# Side-chain swaps in a minibinder against a Streptomyces MmpS family membrane protein

Target, the MmpS family protein (possibly a single domain): MTIHDPHRPGEGMVTFRVTGQGVDDLTYAVQAPGDSGSEEQVTRPELPWFVVTEARGVGAMPMLTLTLDGPDAYAECEILTDGAPAVRGTVHGPAATAVFMARAAAS

Starting minibinder, 84 residues: GELRIERIGGHLSAFIFGGPDDDEPELGESHARPLDPEARIFLAERQRAIIDAVARKRAKAKRDPAALELVKEKLRRFFDRLLQ

Folding the sequences together gives this model.
Amino acid sequence: MTIHDPHRPGEGMVTFRVTGQGVDDLTYAVQAPGDSGSEEQVTRPELPWFVVTEARGVGAMPMLTLTLDGPDAYAECEILTDGAPAVRGTVHGPAATAVFMARAAAS
Amino acid sequence: GELRIERIGGHLSAFIFGGPDDDEPELGESHARPLDPEARIFLAERQRAIIDAVARKRAKAKRDPAALELVKEKLRRFFDRLLQ
Repeated sequence: MTIHDPHRPGEGMVTFRVTGQGVDDLTYAVQAPGDSGSEEQVTRPELPWFVVTEARGVGAMPMLTLTLDGPDAYAECEILTDGAPAVRGTVHGPAATAVFMARAAAS
Repeated sequence: GELRIERIGGHLSAFIFGGPDDDEPELGESHARPLDPEARIFLAERQRAIIDAVARKRAKAKRDPAALELVKEKLRRFFDRLLQ
């Protein structure tokens, strides 16, 4: 008789973290199936940089895109889901564009 | 200290374009592991959006609007190899 739904959609916490130097631009988003999501763009962020945001729905994909500019440009990027590291990587300039993604659609 | 590298789920973590004259994307690696089936499906579903977003940033960085379609084509070939 009772249809059991634990109450709220599965929301999680996503942290994007970038350290280094020479990041010209970054865009971050958390997209889910059936949801176009919204992306946020930060121009020339002061490093270290981080943001905490919410992931909506099962199968959400956090995505971080950044562009480096300069001969000594370098970025270490990390995506955490619910406080635990999911993806970490480094990228070097002088004019690299990098994309970091975490979480599979199936869990 | 040292940075700890940890991957959860075993999925694709990054790919990059090199310098301003290098439009060949590379898969960033955390140990040269093949994509698992769930990651392949997820990327195939998102491929167009990822290609469009990355190509726009790359064309803007090069200050060359004509590069947009060239970068998209190189990314399509890259994804074809990655997802086969």

The site lay mostly on the target's β-strands. The binder's second strand paired with target Thr97, Val99 and Met101, and its first strand met target Pro85 and Ala86. Its helix covered target Met61, Met63 and Met101 and reached a polar patch around target Asp25.

All structures and outcomes described here were computed, and none was measured. Each mutant was made from the best design so far, called the reference, and compared with it. Swaps always name binder residues.

## The first strand

Relative to the reference, Ile5Leu left the predicted association with the target about the same. Isoleucine had only grazed target Arg88, whereas leucine rested against target Phe100. The new hydrophobic contact brought no clear benefit, and the starting design remained the reference.

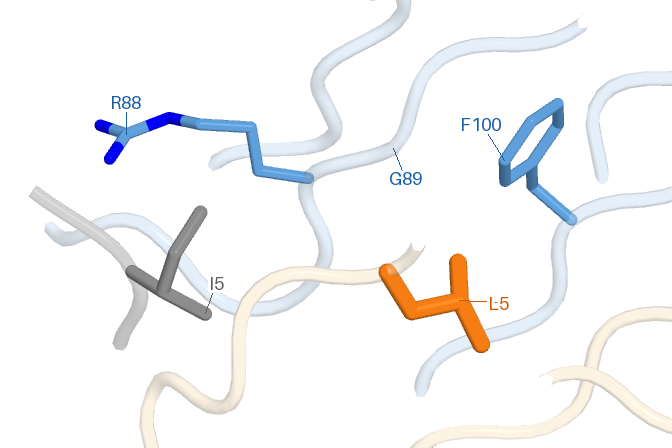
Ile5Leu, with the old side chain in gray, the new one in orange and target Arg88, Gly89 and Phe100 in blue. In every panel, a dashed line is a polar contact in that particular model; the text counts only contacts that most of the models share.

Ile8Val registered as essentially no change in modelled binding. Ile8 had lain against target Pro85 and Ala86, with a backbone hydrogen bond to the latter, while the shorter valine scarcely reached Ala86. Those contacts apparently contributed little, and the swap was not kept.

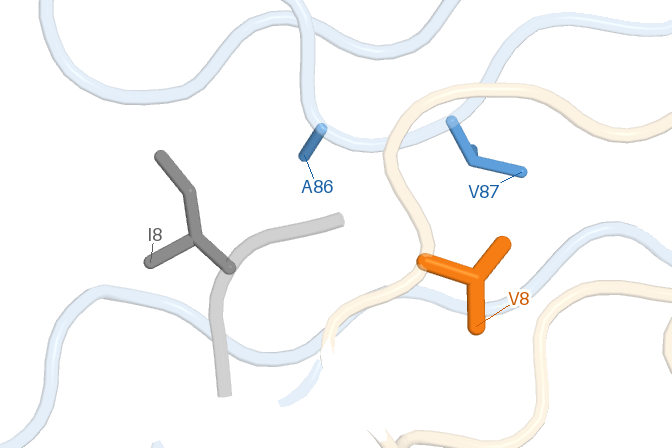
Ile8Val beside target Ala86 and Val87.

## The helix and the pairing strand

With Arg58Leu, the complex was predicted to be less stable. Arginine had donated a hydrogen bond to the backbone of target Ala95, which a leucine side chain cannot do. That loss was a plausible cause, although the mutant could not be placed reliably on the target.

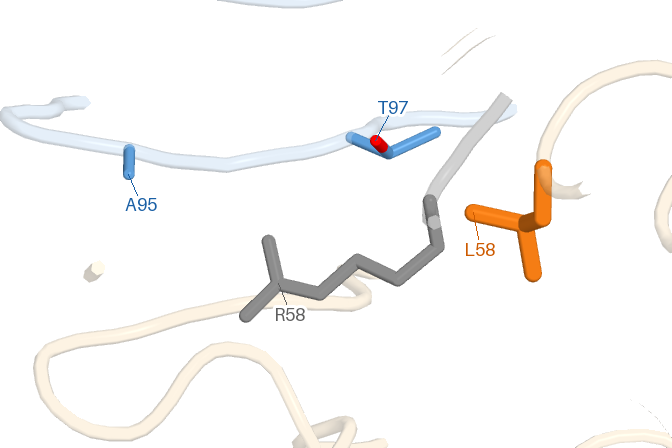
Arg58Leu near target Ala95 and Thr97.

For Phe15Glu + Phe42Trp + Val54Arg, predicted binding was sharply down. Phe15 had covered target Val99, Phe42 had leaned on target Met61, and Val54 had skimmed target Thr97 and Val99. No trustworthy arrangement emerged for the mutant. Two charges near a hydrophobic surface or the bulkier ring could have been responsible, but their effects could not be separated.

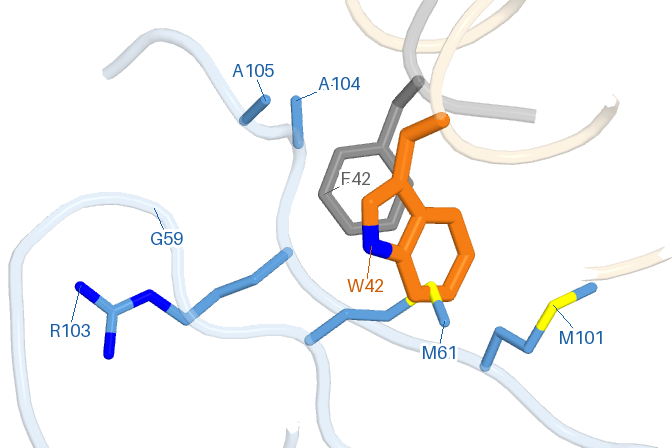
Phe42Trp among target Met61, Met101 and Arg103.

Compared with the reference, Gly18Leu greatly strengthened the predicted association. Glycine had made only glancing contact with target Ala95 and Ala96. Leucine packed against target Thr97 and formed a backbone hydrogen bond to it, while binder Ile16, Phe17 and Pro20 gained contacts with target Val99, Val91 and Gly93, respectively. Replacing a flexible glycine probably steadied the end of the strand. This mutant became the reference.

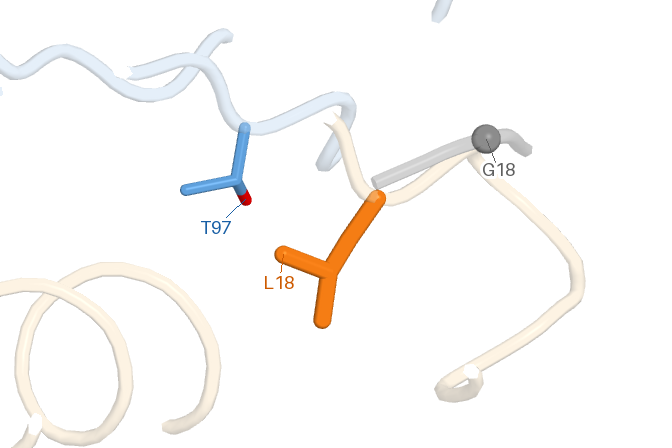
Gly18Leu beside target Thr97.

Lys57Arg came in as a large regression in computed binding. Lysine had formed a salt bridge with target Asp25, hydrogen-bonded to target Thr27 and touched target Leu26, Thr65 and Thr67. Arginine retained only the contacts with Asp25. The charge was conserved, so the broader guanidinium group may simply have fitted this patch poorly.

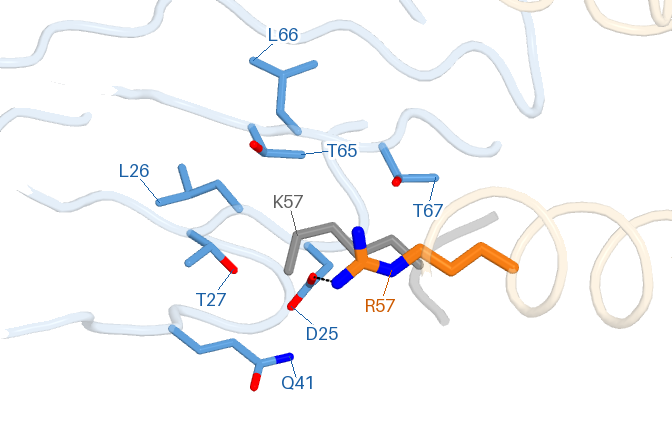
Lys57Arg with target Asp25, Thr27, Thr65 and Thr67.

Once the binder acquired Ile16Asp, the complex was expected to be far less stable. In the reference, Ile16 met target Val99 through both packing and a backbone hydrogen bond. Aspartate did neither, and binder Phe17 and Pro20 lost contacts too. A short, charged residue with little preference for strands probably loosened the local pairing.

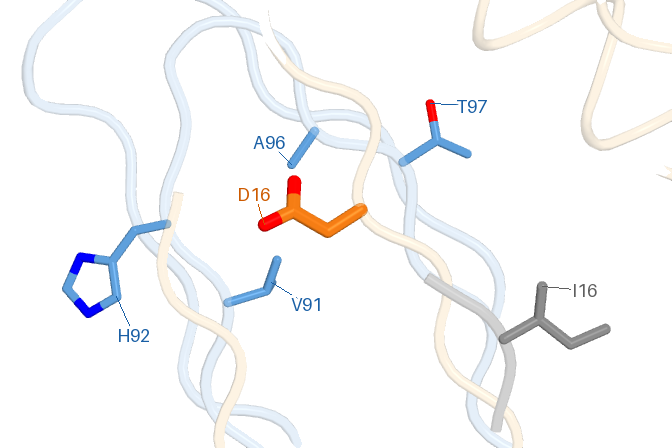
Ile16Asp near target Val91, His92, Ala96 and Thr97.

The prediction for Leu3Gln + Leu18Pro + Arg46His was that binding went down. Position 3 left target Phe100 for Val91 and the His92 backbone. Position 46 lost its hydrogen bond to target Gln31 and lay against target Ala32, Pro33 and Met61. Proline, which lacks an amide hydrogen, gave up Leu18's bond to target Thr97. The binder shifted back toward its starting strand pairing, making proline a reasonable suspect, though it was never tested alone.

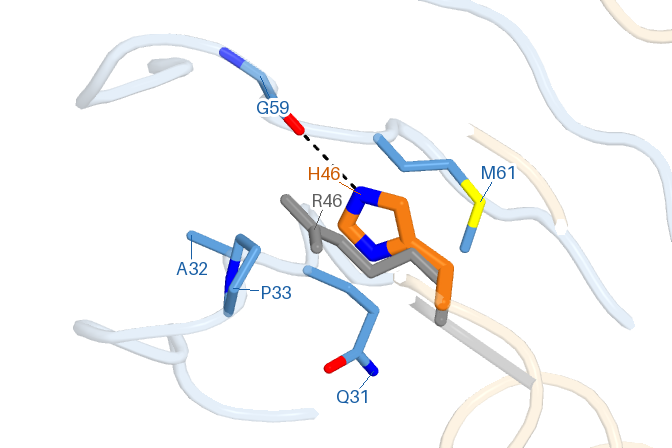
Arg46His with target Gln31, Ala32, Pro33, Gly59 and Met61.

Against the reference, Ile16Met did not appreciably alter the modelled association. Methionine preserved both the backbone bond and the packing with target Val99, suggesting that another flexible-backed hydrophobic group could serve here. Isoleucine was retained.

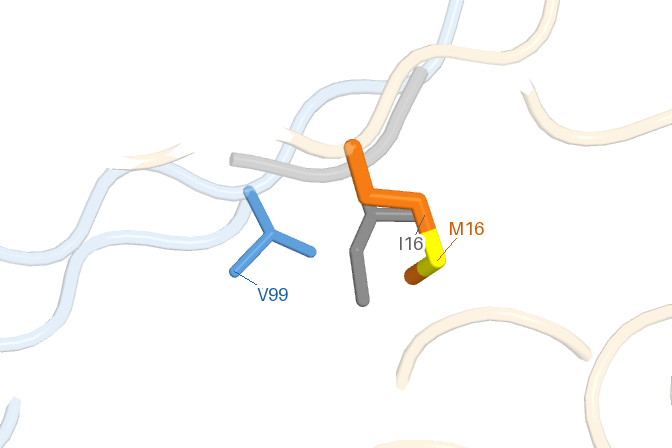
Ile16Met beside target Val99.

Arg4Lys + Leu12Phe + Ile16Trp marked a step back in predicted binding. Lys4 kept the backbone bond to target Thr90, Phe12 made fuller contact with target Arg103 than leucine had, and Trp16 still paired with target Val99. The losses lay elsewhere, including the hydrogen bond from binder Arg58 to target Thr97. The larger rings may have disturbed the fit, but no single swap could be blamed.

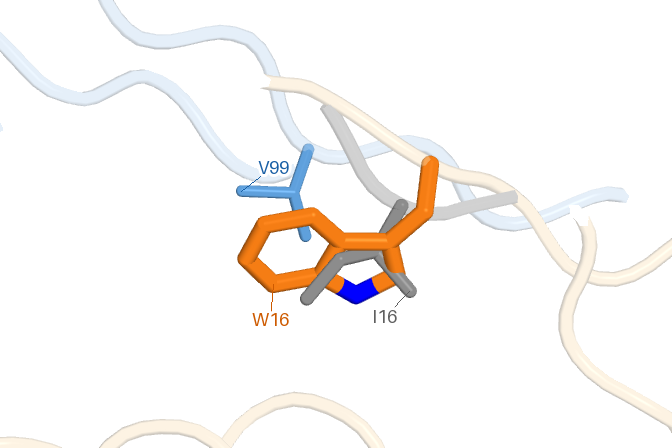
Ile16Trp beside target Val99.

## The middle and start of the second strand

With Phe15Ser, the complex was predicted to be more stable. The phenylalanine had hardly engaged target Val99 and Phe100, whereas serine sat against Phe100 and the binder shifted. Binder Gly10 gained a backbone bond to target Ala105, and binder His11 a hydrogen bond to target Thr81, although binder Glu6 lost its bonds to target Arg88. The smaller residue perhaps let the strand settle more closely. This mutant became the reference.

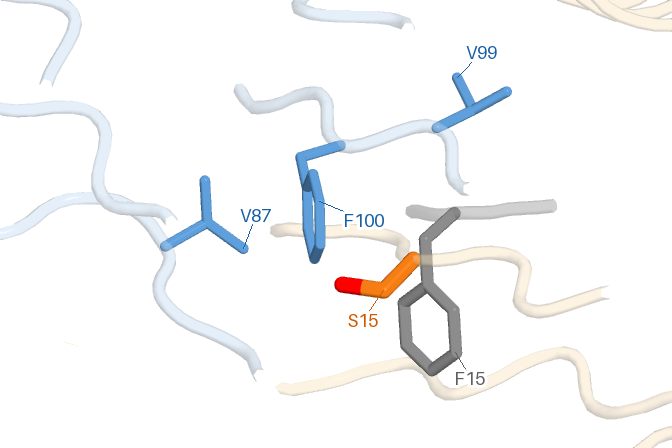
Phe15Ser with target Val87, Val99 and Phe100.

For His11Phe + Ala14Phe + Lys57Ala, computed binding was up. Phe11 traded histidine's hydrogen bond for packing against target Thr81 and Ala104, staying in contact with target Ala86. Phe14 kept alanine's backbone bond and packing with target Met101. Ala57 surrendered the bonds to target Asp25 and Thr27, while binder Arg63 gained salt bridges to target Asp24 and Asp69.

Lysine was therefore dispensable in this combination, which fitted the idea that arginine at 57 had suffered from its shape, although the other swaps might also have masked a cost of alanine. All three were carried into the new reference.

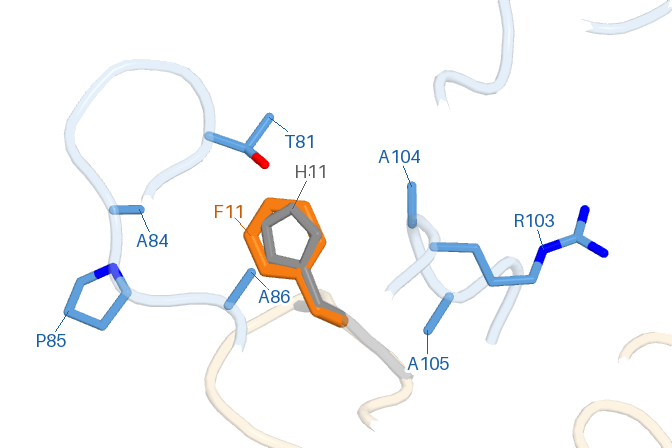
His11Phe among target Thr81, Ala86, Arg103 and Ala104.

Relative to that reference, Phe11Arg weakened the predicted association. Arginine hydrogen-bonded to target Thr81 but lost the ring's packing, and the backbone bond between binder Gly10 and target Ala105 disappeared. This alanine-rich patch seemed better suited to a flat ring than to a long, charged chain.

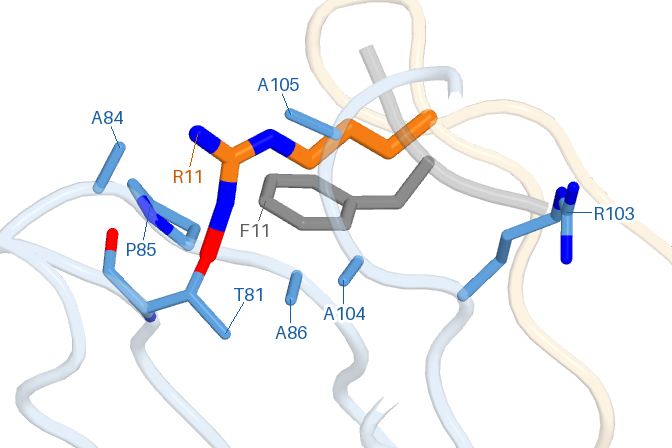
Phe11Arg among target Thr81, Ala86, Ala104 and Ala105.

## The helix face and the edge of the site

Arg58Phe registered as a large setback in modelled binding. Arginine had hydrogen-bonded to target Thr97 and the backbone of target Ala95, whereas phenylalanine merely brushed Thr97. Together with the earlier leucine, this suggested that the position needed a hydrogen-bond donor and that hydrophobic bulk was no substitute.

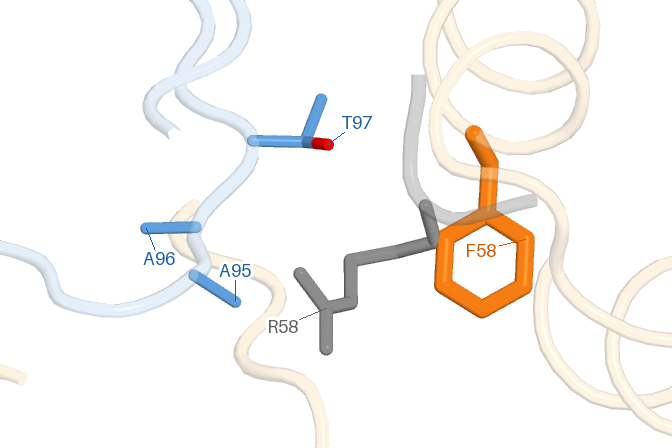
Arg58Phe near target Ala95, Ala96 and Thr97.

Given Phe42His, the complex was expected to be much less stable. Phenylalanine had nestled among target Met61, Met101 and Arg103. Histidine added a hydrogen bond to Arg103 but lost Met101, and binder Arg63 lost both salt bridges. A polar ring was probably a poorer partner for the two methionines.

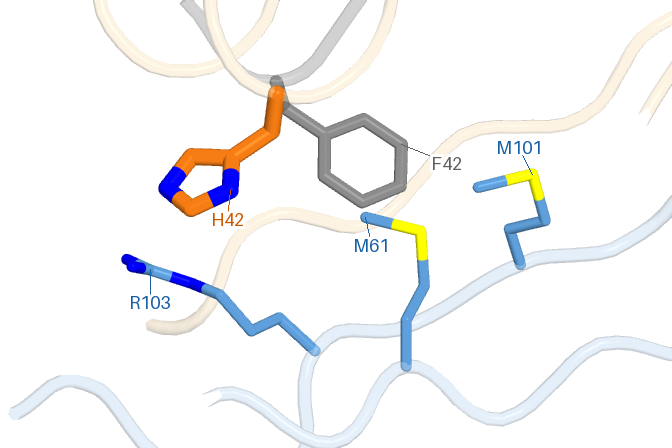
Phe42His with target Met61, Met101 and Arg103.

The call for Arg46Pro was a fall in predicted binding. Proline kept contact with target Met61 and reached target Met101, but lost arginine's hydrogen bond to target Gln31. Binder Phe42, one turn away, came off both methionines, possibly because proline distorted the helix.

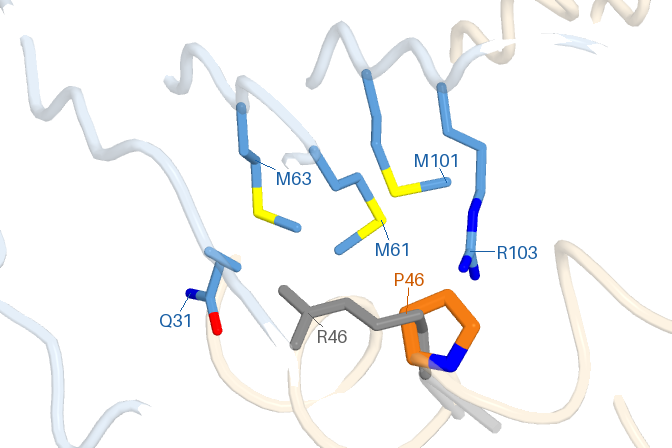
Arg46Pro near target Gln31, Met61 and Met101.

Compared with the reference, Arg7Gln left the computed association about level. Arginine had only skirted target Ala105 and Ser107, and glutamine was just as marginal at Ala105. There seemed little to gain or lose at this first-strand position, and the swap was not kept.

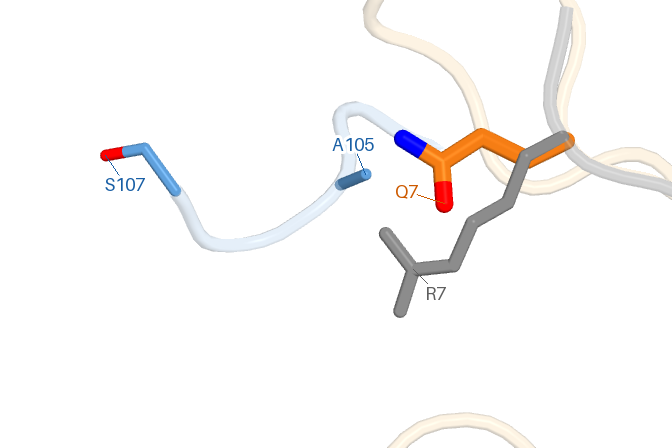
Arg7Gln near target Ala105 and Ser107.

Ile50Lys came in as a steep decline in predicted binding. Isoleucine had rested on target Met101, and the mutant yielded no dependable placement from which to read contacts. The cost of burying a charge against methionine was a likely explanation.

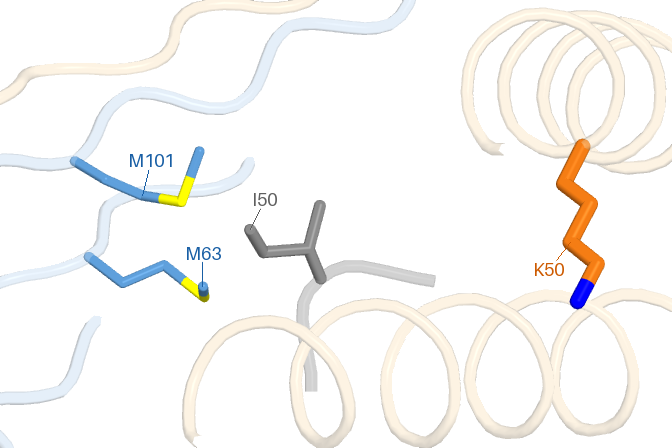
Ile50Lys with target Met63 and Met101.

## The whole interface

The best design carried His11Phe + Ala14Phe + Phe15Ser + Gly18Leu + Lys57Ala. It ranked far above the start, and its interface was predicted with confidence.

Its sequence: GELRIERIGGFLSFSIFLGPDDDEPELGESHARPLDPEARIFLAERQRAIIDAVARARAKAKRDPAALELVKEKLRRFFDRLLQ

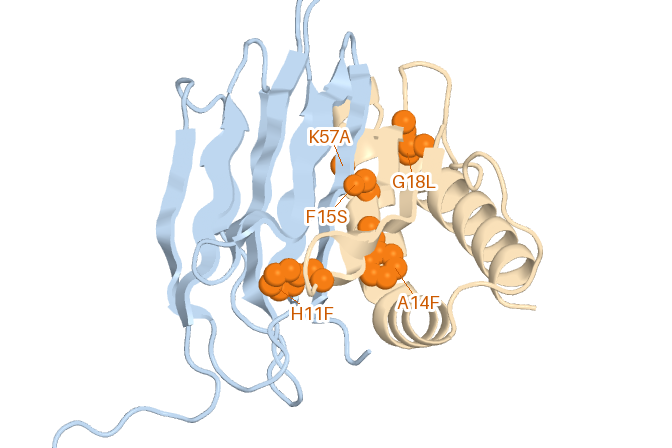
The final complex, with the target in pale blue, the binder in pale orange and the side chains that differ from the start as orange spheres.

The predictions favored a binder strand paired along the target's edge, with backbone bonds from positions 10, 12, 14, 16 and 18 to target Ala105, Arg103, Met101, Val99 and Thr97. On that strand they preferred phenylalanine to arginine at 11, a small serine at 15, isoleucine or methionine at 16, and leucine at 18. Binder Phe14 and Ala57 were supported only as part of a combination.

On the helix, they favored hydrophobic Phe42 and Ile50 over the target's methionines, with hydrogen-bonding arginines at 46 and 58. Single swaps at first-strand positions 5, 7 and 8 made little difference. The changes to avoid, by these predictions, were aspartate at 16, lysine at 50, a polar ring at 42, arginine at 57, hydrophobic replacements at 58, and proline at 46 and possibly at 18.